Q: The target is a DUF952-domain-containing protein from Auriculariales: MADTAAQSPRFVYKLLSSAPPEPLQSSKPLVTALDEQDGFMHLSTALQVPKTLARFYSKDEFIWIVKIPFTGAFLEASKWDASSTGELFPHLYGDVAVDQEKDGWSIRKVKRAADEDWFKALDGASWLEF

The starting design is an 87-residue minibinder: SSELERAFEEYLEIFREFAREAIKKAKKGSSAILSYYRFFERNFASQFERIKNSGLSEEEKLKRLERIYRARLPEFLAFILELLKKQ

Predicted starting complex, target first:
Amino acid sequence: MADTAAQSPRFVYKLLSSAPPEPLQSSKPLVTALDEQDGFMHLSTALQVPKTLARFYSKDEFIWIVKIPFTGAFLEASKWDASSTGELFPHLYGDVAVDQEKDGWSIRKVKRAADEDWFKALDGASWLEF
Amino acid sequence: SSELERAFEEYLEIFREFAREAIKKAKKGSSAILSYYRFFERNFASQFERIKNSGLSEEEKLKRLERIYRARLPEFLAFILELLKKQ
Repeated sequence: MADTAAQSPRFVYKLLSSAPPEPLQSSKPLVTALDEQDGFMHLSTALQVPKTLARFYSKDEFIWIVKIPFTGAFLEASKWDASSTGELFPHLYGDVAVDQEKDGWSIRKVKRAADEDWFKALDGASWLEF
Repeated sequence: SSELERAFEEYLEIFREFAREAIKKAKKGSSAILSYYRFFERNFASQFERIKNSGLSEEEKLKRLERIYRARLPEFLAFILELLKKQ
């Protein structure tokens, strides 16, 4: 398995350009068109969130970040896959049932100024925990 | 232990020096590089604290910290370069 992940994160994050429905009852509403194309859900660790935003959400002024405890069925359905640069990213294979409140999932809308880099917009975001 | 904390500070200084050099080379992106470094530093420190507070032996703590450093360094450098190229 992903023994090449240097330290297992306590949380992983899904980045969305539109608000997901709440309360979440499964991971399925979080699936993007890219996820469907690739056959797995793209996720980020806390360290990867600002990088992914800078790379793929450079024109978005706000996004929704779903904070997901990386445990249980979600963890068991996840794999660490290398990107083209060799960096490992968490990917969820299949769908997972969710009880948003009981499972401790949370969703935040984050807004930035149009030309503000995402790293500055997330400066001091202590809720982005590894 | 003081050895573990010294190792952490030495690793962190390596990241800090790379960030400092990148900021010197940046034309428009120095703010992004600085913000990324601050975010990275906080998360690297958090990973260190989990190791420090674990029940592992001191030898194993040092090995785990080195493993994290070795994983994070190429990731950090690759993204710093990416930020510089977007100048």

How does it sit?

A: Its second and third helices face the target. From the second, Ser35 and Tyr36 meet target Phe119, while Phe39 lies against a hydrophobic patch around target Leu47 and Pro50. From the third, Phe79 also reaches Phe119, and Glu82 forms a salt bridge with target Arg55. All structures and binding outcomes here are predicted, not measured.

Q: The first candidate changes tyrosine 36 to asparagine and glutamate 82 to aspartate. Tyr36 touches target Lys51 and Phe119, and Glu82 pairs with Arg55. Does this enhance binding?

A: No, it reduces predicted binding. The binder shifts, Asn36 keeps only Phe119, and Asp82 trades the salt bridge for contact with target Thr85. Either shortened side chain could be responsible.

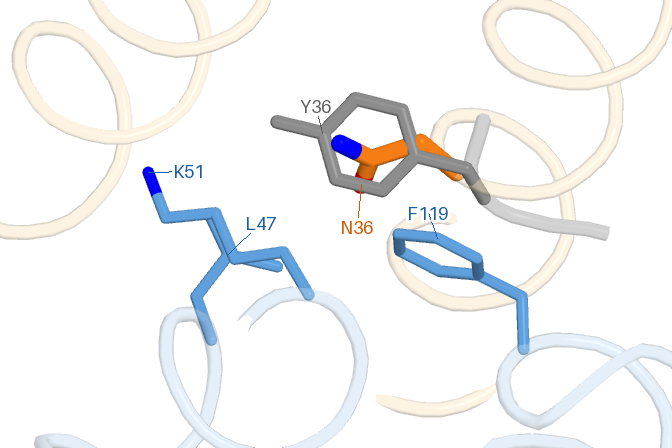
Tyrosine 36 to asparagine, with the old side chain gray, the new one orange, and target Leu47, Lys51 and Phe119 blue. In every panel, a dashed line is a polar contact in that particular model; the description keeps to bonds found in a majority of the models.

Q: Do arginine 42 to glutamate and glutamate 82 to valine strengthen the hold? Arg42 hydrogen-bonds to the backbone of target Ala125, and Glu82 has its salt bridge.

A: No, modelled binding gets weaker. Glu42 only grazes target Ser126, and Val82 finds no lasting partner. Glutamate cannot donate arginine's hydrogen bond and valine has no charge, so both may contribute.

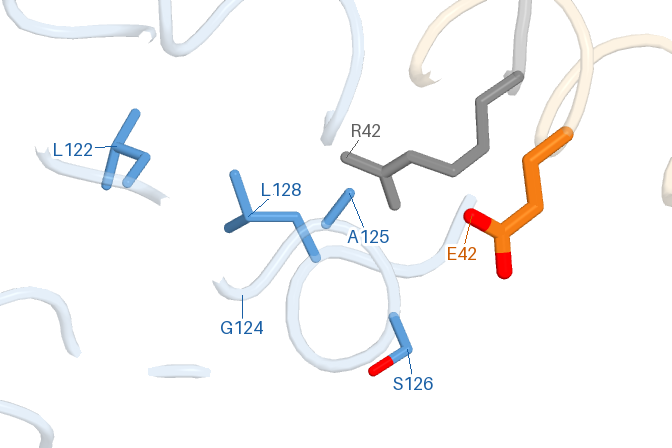
Arginine 42 to glutamate, beside target Ala125 and Ser126.

Q: Is glutamate 82 to tyrosine, again replacing the partner of target Arg55, an improvement over the parent sequence?

A: No, it's predicted to be on par, so the parent sequence stays. Tyr82 rests against target Ala54, and that contact may offset the lost salt bridge.

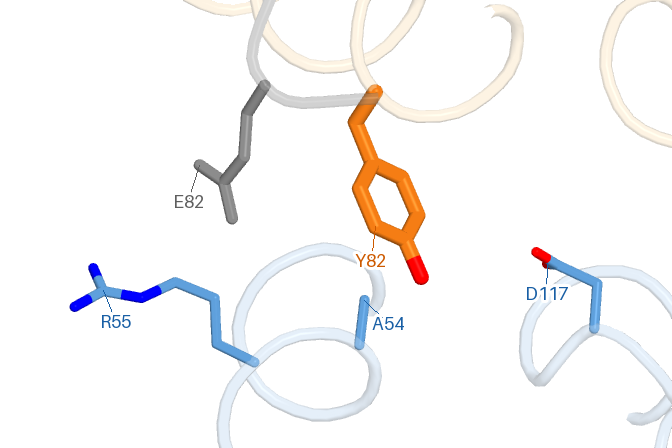
Glutamate 82 to tyrosine, near target Ala54 and Arg55.

Q: What happens with arginine 50 to proline and glutamate 75 to aspartate? Arg50 hydrogen-bonds to target Gln7 and the Ser8 backbone, near Arg10. Glu75 touches target Glu87, a like charge.

A: Computed binding gets weaker. Pro50 loses those contacts, while Asp75 stays against Glu87. Proline may also strain the binder's helix, though the mutations' effects can't be separated.

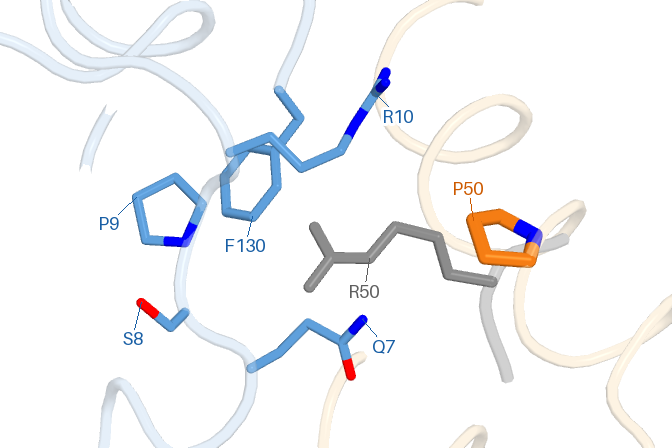
Arginine 50 to proline, by target Gln7, Ser8 and Arg10.

Q: Does glutamate 75 to histidine, removing that negative charge beside target Glu87, enhance binding?

A: No, it sharply reduces predicted binding. The binder has no reliable placement, so no new contacts can be read. Relieving repulsion sounds helpful, and the parent sequence's contacts don't explain this result.

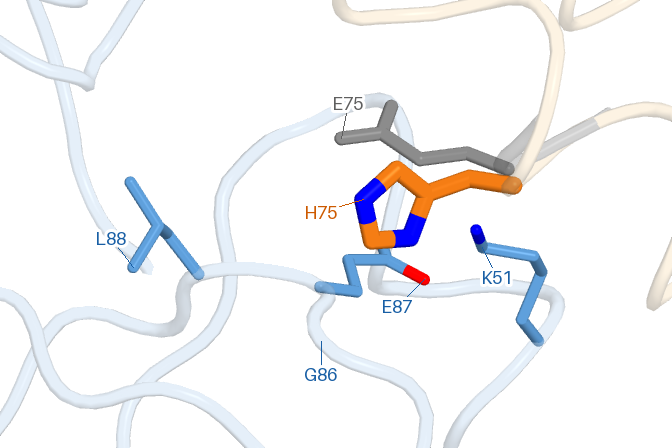
Glutamate 75 to histidine, overlaid on the earlier pose near target Lys51 and Glu87.

Q: Do serine 31 to alanine and glutamate 75 to glutamine strengthen the hold? Ser31 brushes target Asp117 and Lys120, and Glu75 adjoins Glu87.

A: No, it is expected to be much weaker. Ala31 makes no consistent contact, Gln75 still touches Glu87, and binder Tyr36 loses target Lys51. These modest changes leave so large a drop unexplained.

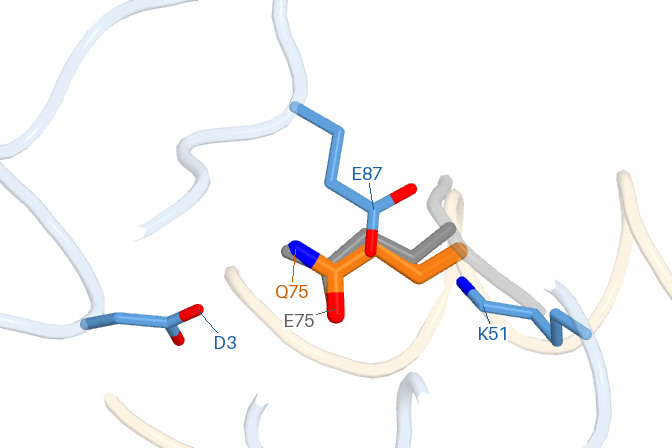
Glutamate 75 to glutamine, with target Lys51 and Glu87.

Q: Is glutamate 82 to serine, at the salt bridge with target Arg55, an improvement?

A: No, the prediction is a large step backward. Ser82 has no stable partner, and binder Phe79 also loses Arg55. Unlike tyrosine, serine is probably too short to replace the bridge with another contact.

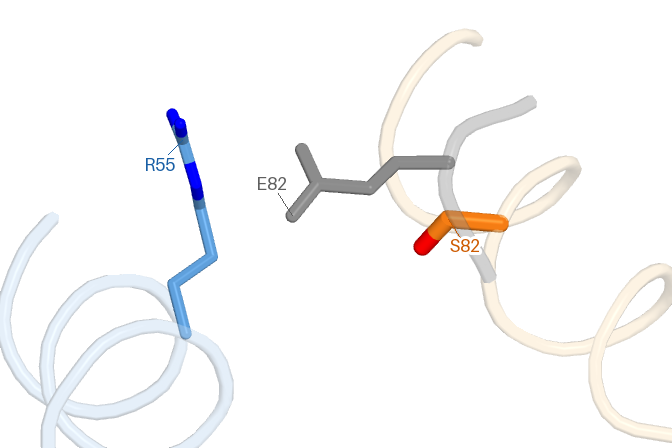
Glutamate 82 to serine, opposite target Arg55.

Q: What happens with alanine 32 to methionine and phenylalanine 39 to leucine? Ala32 touches target Asp117, and Phe39 touches Ala46, Leu47, Pro50 and Leu128.

A: Predicted binding improves, and this becomes the parent sequence. Met32 reaches target Phe119 as well as Asp117, while Leu39 keeps Leu47 and Pro50. Binder Phe40 gains target Leu47, and binder Asn43 hydrogen-bonds to the backbone of target Phe130. Longer reach at 32 or less bulk at 39 could be helping.

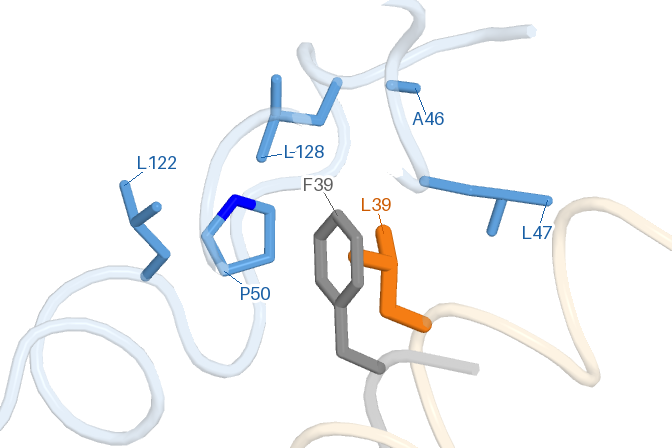
Phenylalanine 39 to leucine, among target Leu47, Pro50 and Leu128.

Q: Does tyrosine 36 to tryptophan enhance binding? The tyrosine lies against target Lys51 and Phe119.

A: No, it greatly reduces modelled binding. Trp36 touches target Pro50, Phe119, Leu122 and Leu128 and hydrogen-bonds to the Phe119 backbone. But the binder moves, and its Arg38 loses a salt bridge with target Asp123. The larger ring seems to fit only at its neighbours' expense.

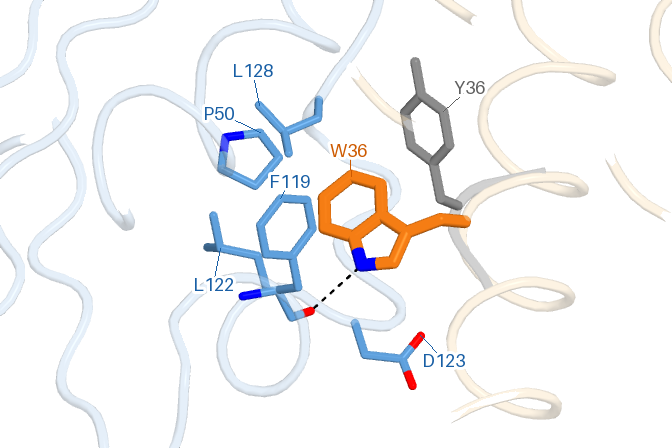
Tyrosine 36 to tryptophan near target Pro50, Phe119 and Leu122, with the old binder overlaid on the new pose.

Q: Does methionine 32 to isoleucine strengthen the hold? Met32 touches target Asp117 and Phe119.

A: Yes, it strengthens predicted binding and is carried forward. Ile32 keeps both partners, and binder Asn43 gains a hydrogen bond to the backbone of target Leu128, though some contacts with target Gln7 go. The stiffer, branched side chain may seat more neatly.

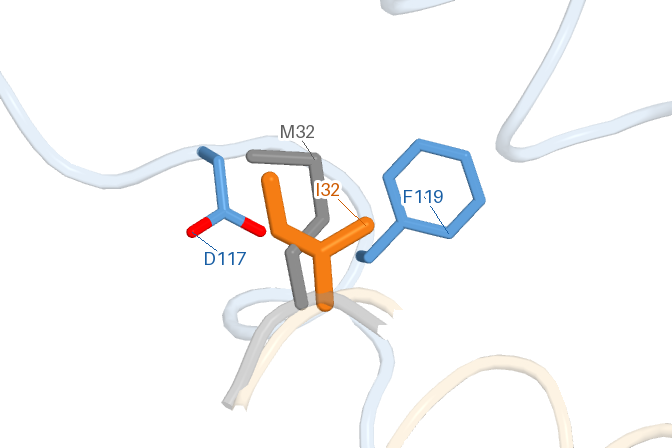
Methionine 32 to isoleucine, against target Asp117 and Phe119.

Q: Is changing leucine 39 back to phenylalanine an improvement? Leu39 now meets target Leu47, Pro50 and Leu128.

A: No, it's computed to be a major step backward. Phe39 adds target Leu122 and Gly124, but the pose changes, and binder Ser35 and Arg38 both lose target Asp123. This isolates position 39: with Ile32 present, leucine is favored, probably because the ring displaces the helix.

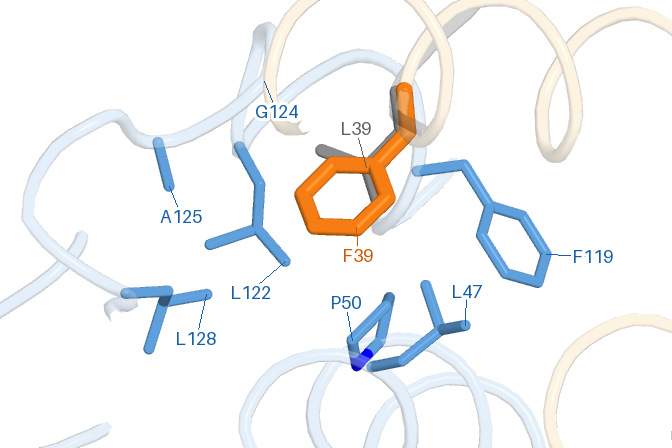
Leucine 39 to phenylalanine among target Leu47, Pro50 and Leu128, with the old binder overlaid on the new pose.

Q: What happens with arginine 72 to tyrosine? Arg72 currently hydrogen-bonds to target Gln7.

A: Expected binding gets weaker. Tyr72 lies against target Leu47 instead, and binder Asn43 loses its bond to target Leu128. The ring's contact apparently doesn't repay the lost hydrogen bonds.

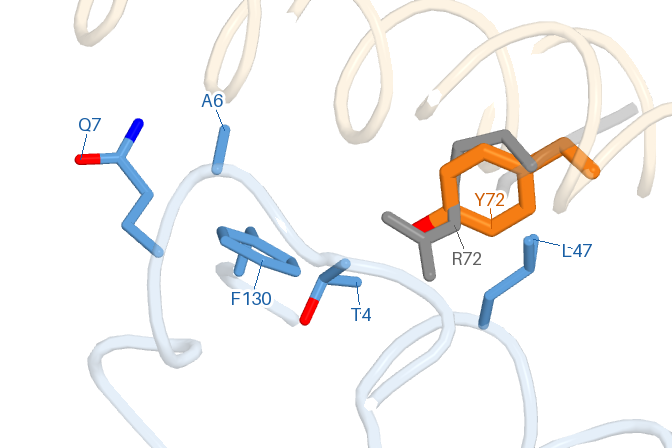
Arginine 72 to tyrosine, near target Gln7 and Leu47.

Q: Does asparagine 43 to phenylalanine enhance binding? Asn43 hydrogen-bonds to the backbone of target Leu128 and Phe130, and touches Glu129 and Phe130.

A: No, predicted binding is essentially unaltered, and Asn43 stays. Phe43 contacts target Leu47 and Phe130, so hydrophobic packing may compensate for the hydrogen bonds.

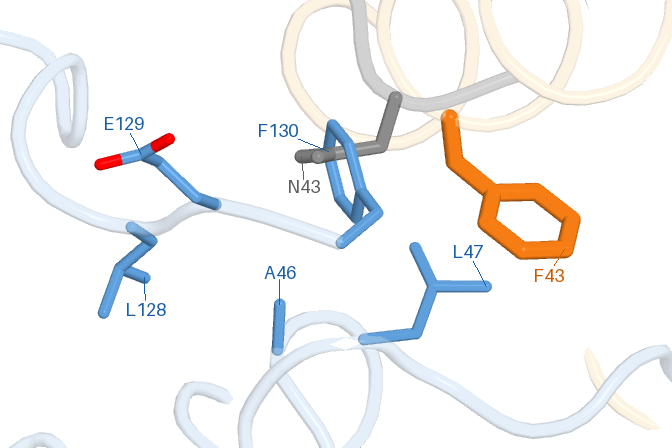
Asparagine 43 to phenylalanine, with target Leu47, Leu128 and Phe130.

Q: Do glutamate 75 to arginine and glutamate 82 to aspartate strengthen the hold? The glutamates adjoin target Glu87 and Arg55, respectively.

A: No, modelled binding gets far weaker. Arg75 touches Glu87 without forming a salt bridge, and Asp82 no longer reaches Arg55. The lost bridge may matter, but position 75 has been sensitive too.

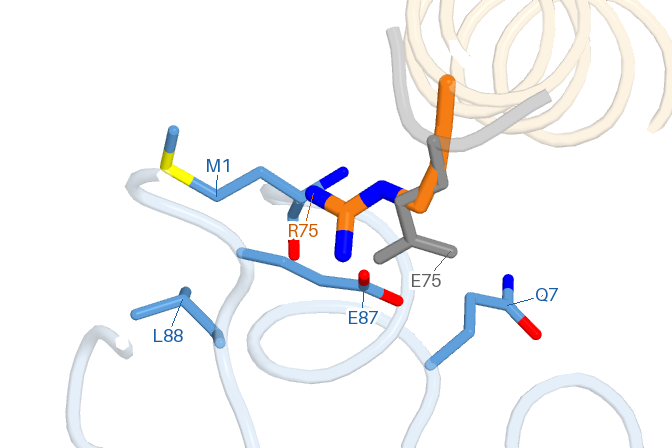
Glutamate 75 to arginine, beside target Glu87 and Leu88.

Q: Is phenylalanine 79 to threonine an improvement? Phe79 rests on target Lys51 and Phe119.

A: Yes, a predicted improvement, and it joins the parent sequence. Thr79 hydrogen-bonds to Lys51 and still touches Phe119, which binder Leu83 now reaches too. Threonine plausibly suits this mixed surface, offering a hydroxyl to the lysine and a methyl to the ring.

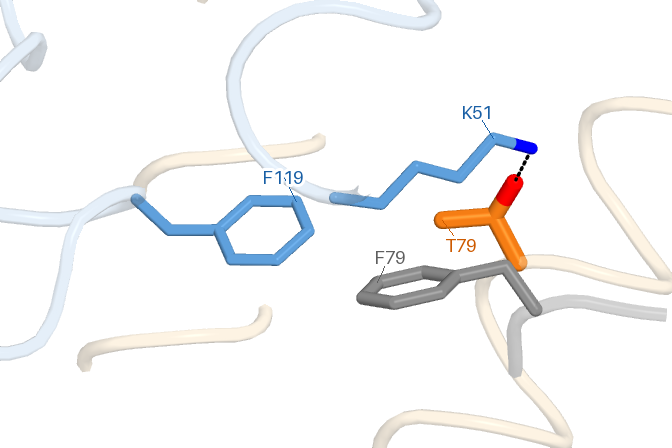
Phenylalanine 79 to threonine, by target Lys51 and Phe119.

Q: What happens with glutamate 13 to glycine and isoleucine 32 to serine? Glu13 has no regular contact with the target, while Ile32 touches its Asp117, Phe119 and Lys120.

A: Nothing really; predicted binding is roughly unchanged, and neither mutation is kept. Gly13 remains out of contact, and Ser32 hydrogen-bonds to Asp117, perhaps making up for the lost packing.

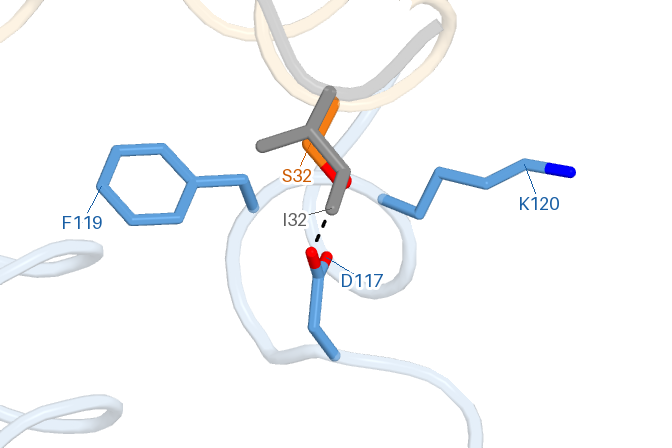
Isoleucine 32 to serine, near target Asp117, Phe119 and Lys120.

Q: Which design is best overall?

A: The one carrying alanine 32 to isoleucine, phenylalanine 39 to leucine and phenylalanine 79 to threonine. Its interface is modelled with confidence, and it is predicted to bind far better than the start.

Its sequence is: SSELERAFEEYLEIFREFAREAIKKAKKGSSIILSYYRLFERNFASQFERIKNSGLSEEEKLKRLERIYRARLPEFLATILELLKKQ

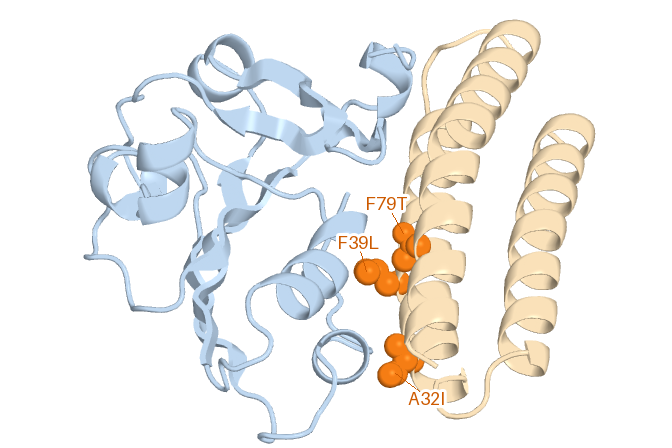
The final complex, with the target pale blue, the binder pale orange, and side chains that differ from the start as orange spheres.

Q: What does this target want from a binder?

A: The predictions favor moderate side chains on its hydrophobic patches: leucine at binder position 39 against target Leu47 and Pro50, and isoleucine at 32, tyrosine at 36 and threonine at 79 around target Phe119, with the threonine also bonding to Lys51. Serine may serve at 32.

Around these, they favor polar links: binder Ser35 and Arg38 with target Asp123, Arg42 and Asn43 with the backbone near the target's C-terminus, Arg72 with its N-terminal region, and Glu82 with its Arg55. Phenylalanine at 43 and tyrosine at 82 are tolerated.

They disfavor tryptophan at 36 and phenylalanine at 39, which add contacts but shift the binder, and short side chains at 82. They also favor keeping Glu75 despite its like-charged neighbour: every candidate replacing it fares worse, although only histidine is tested alone.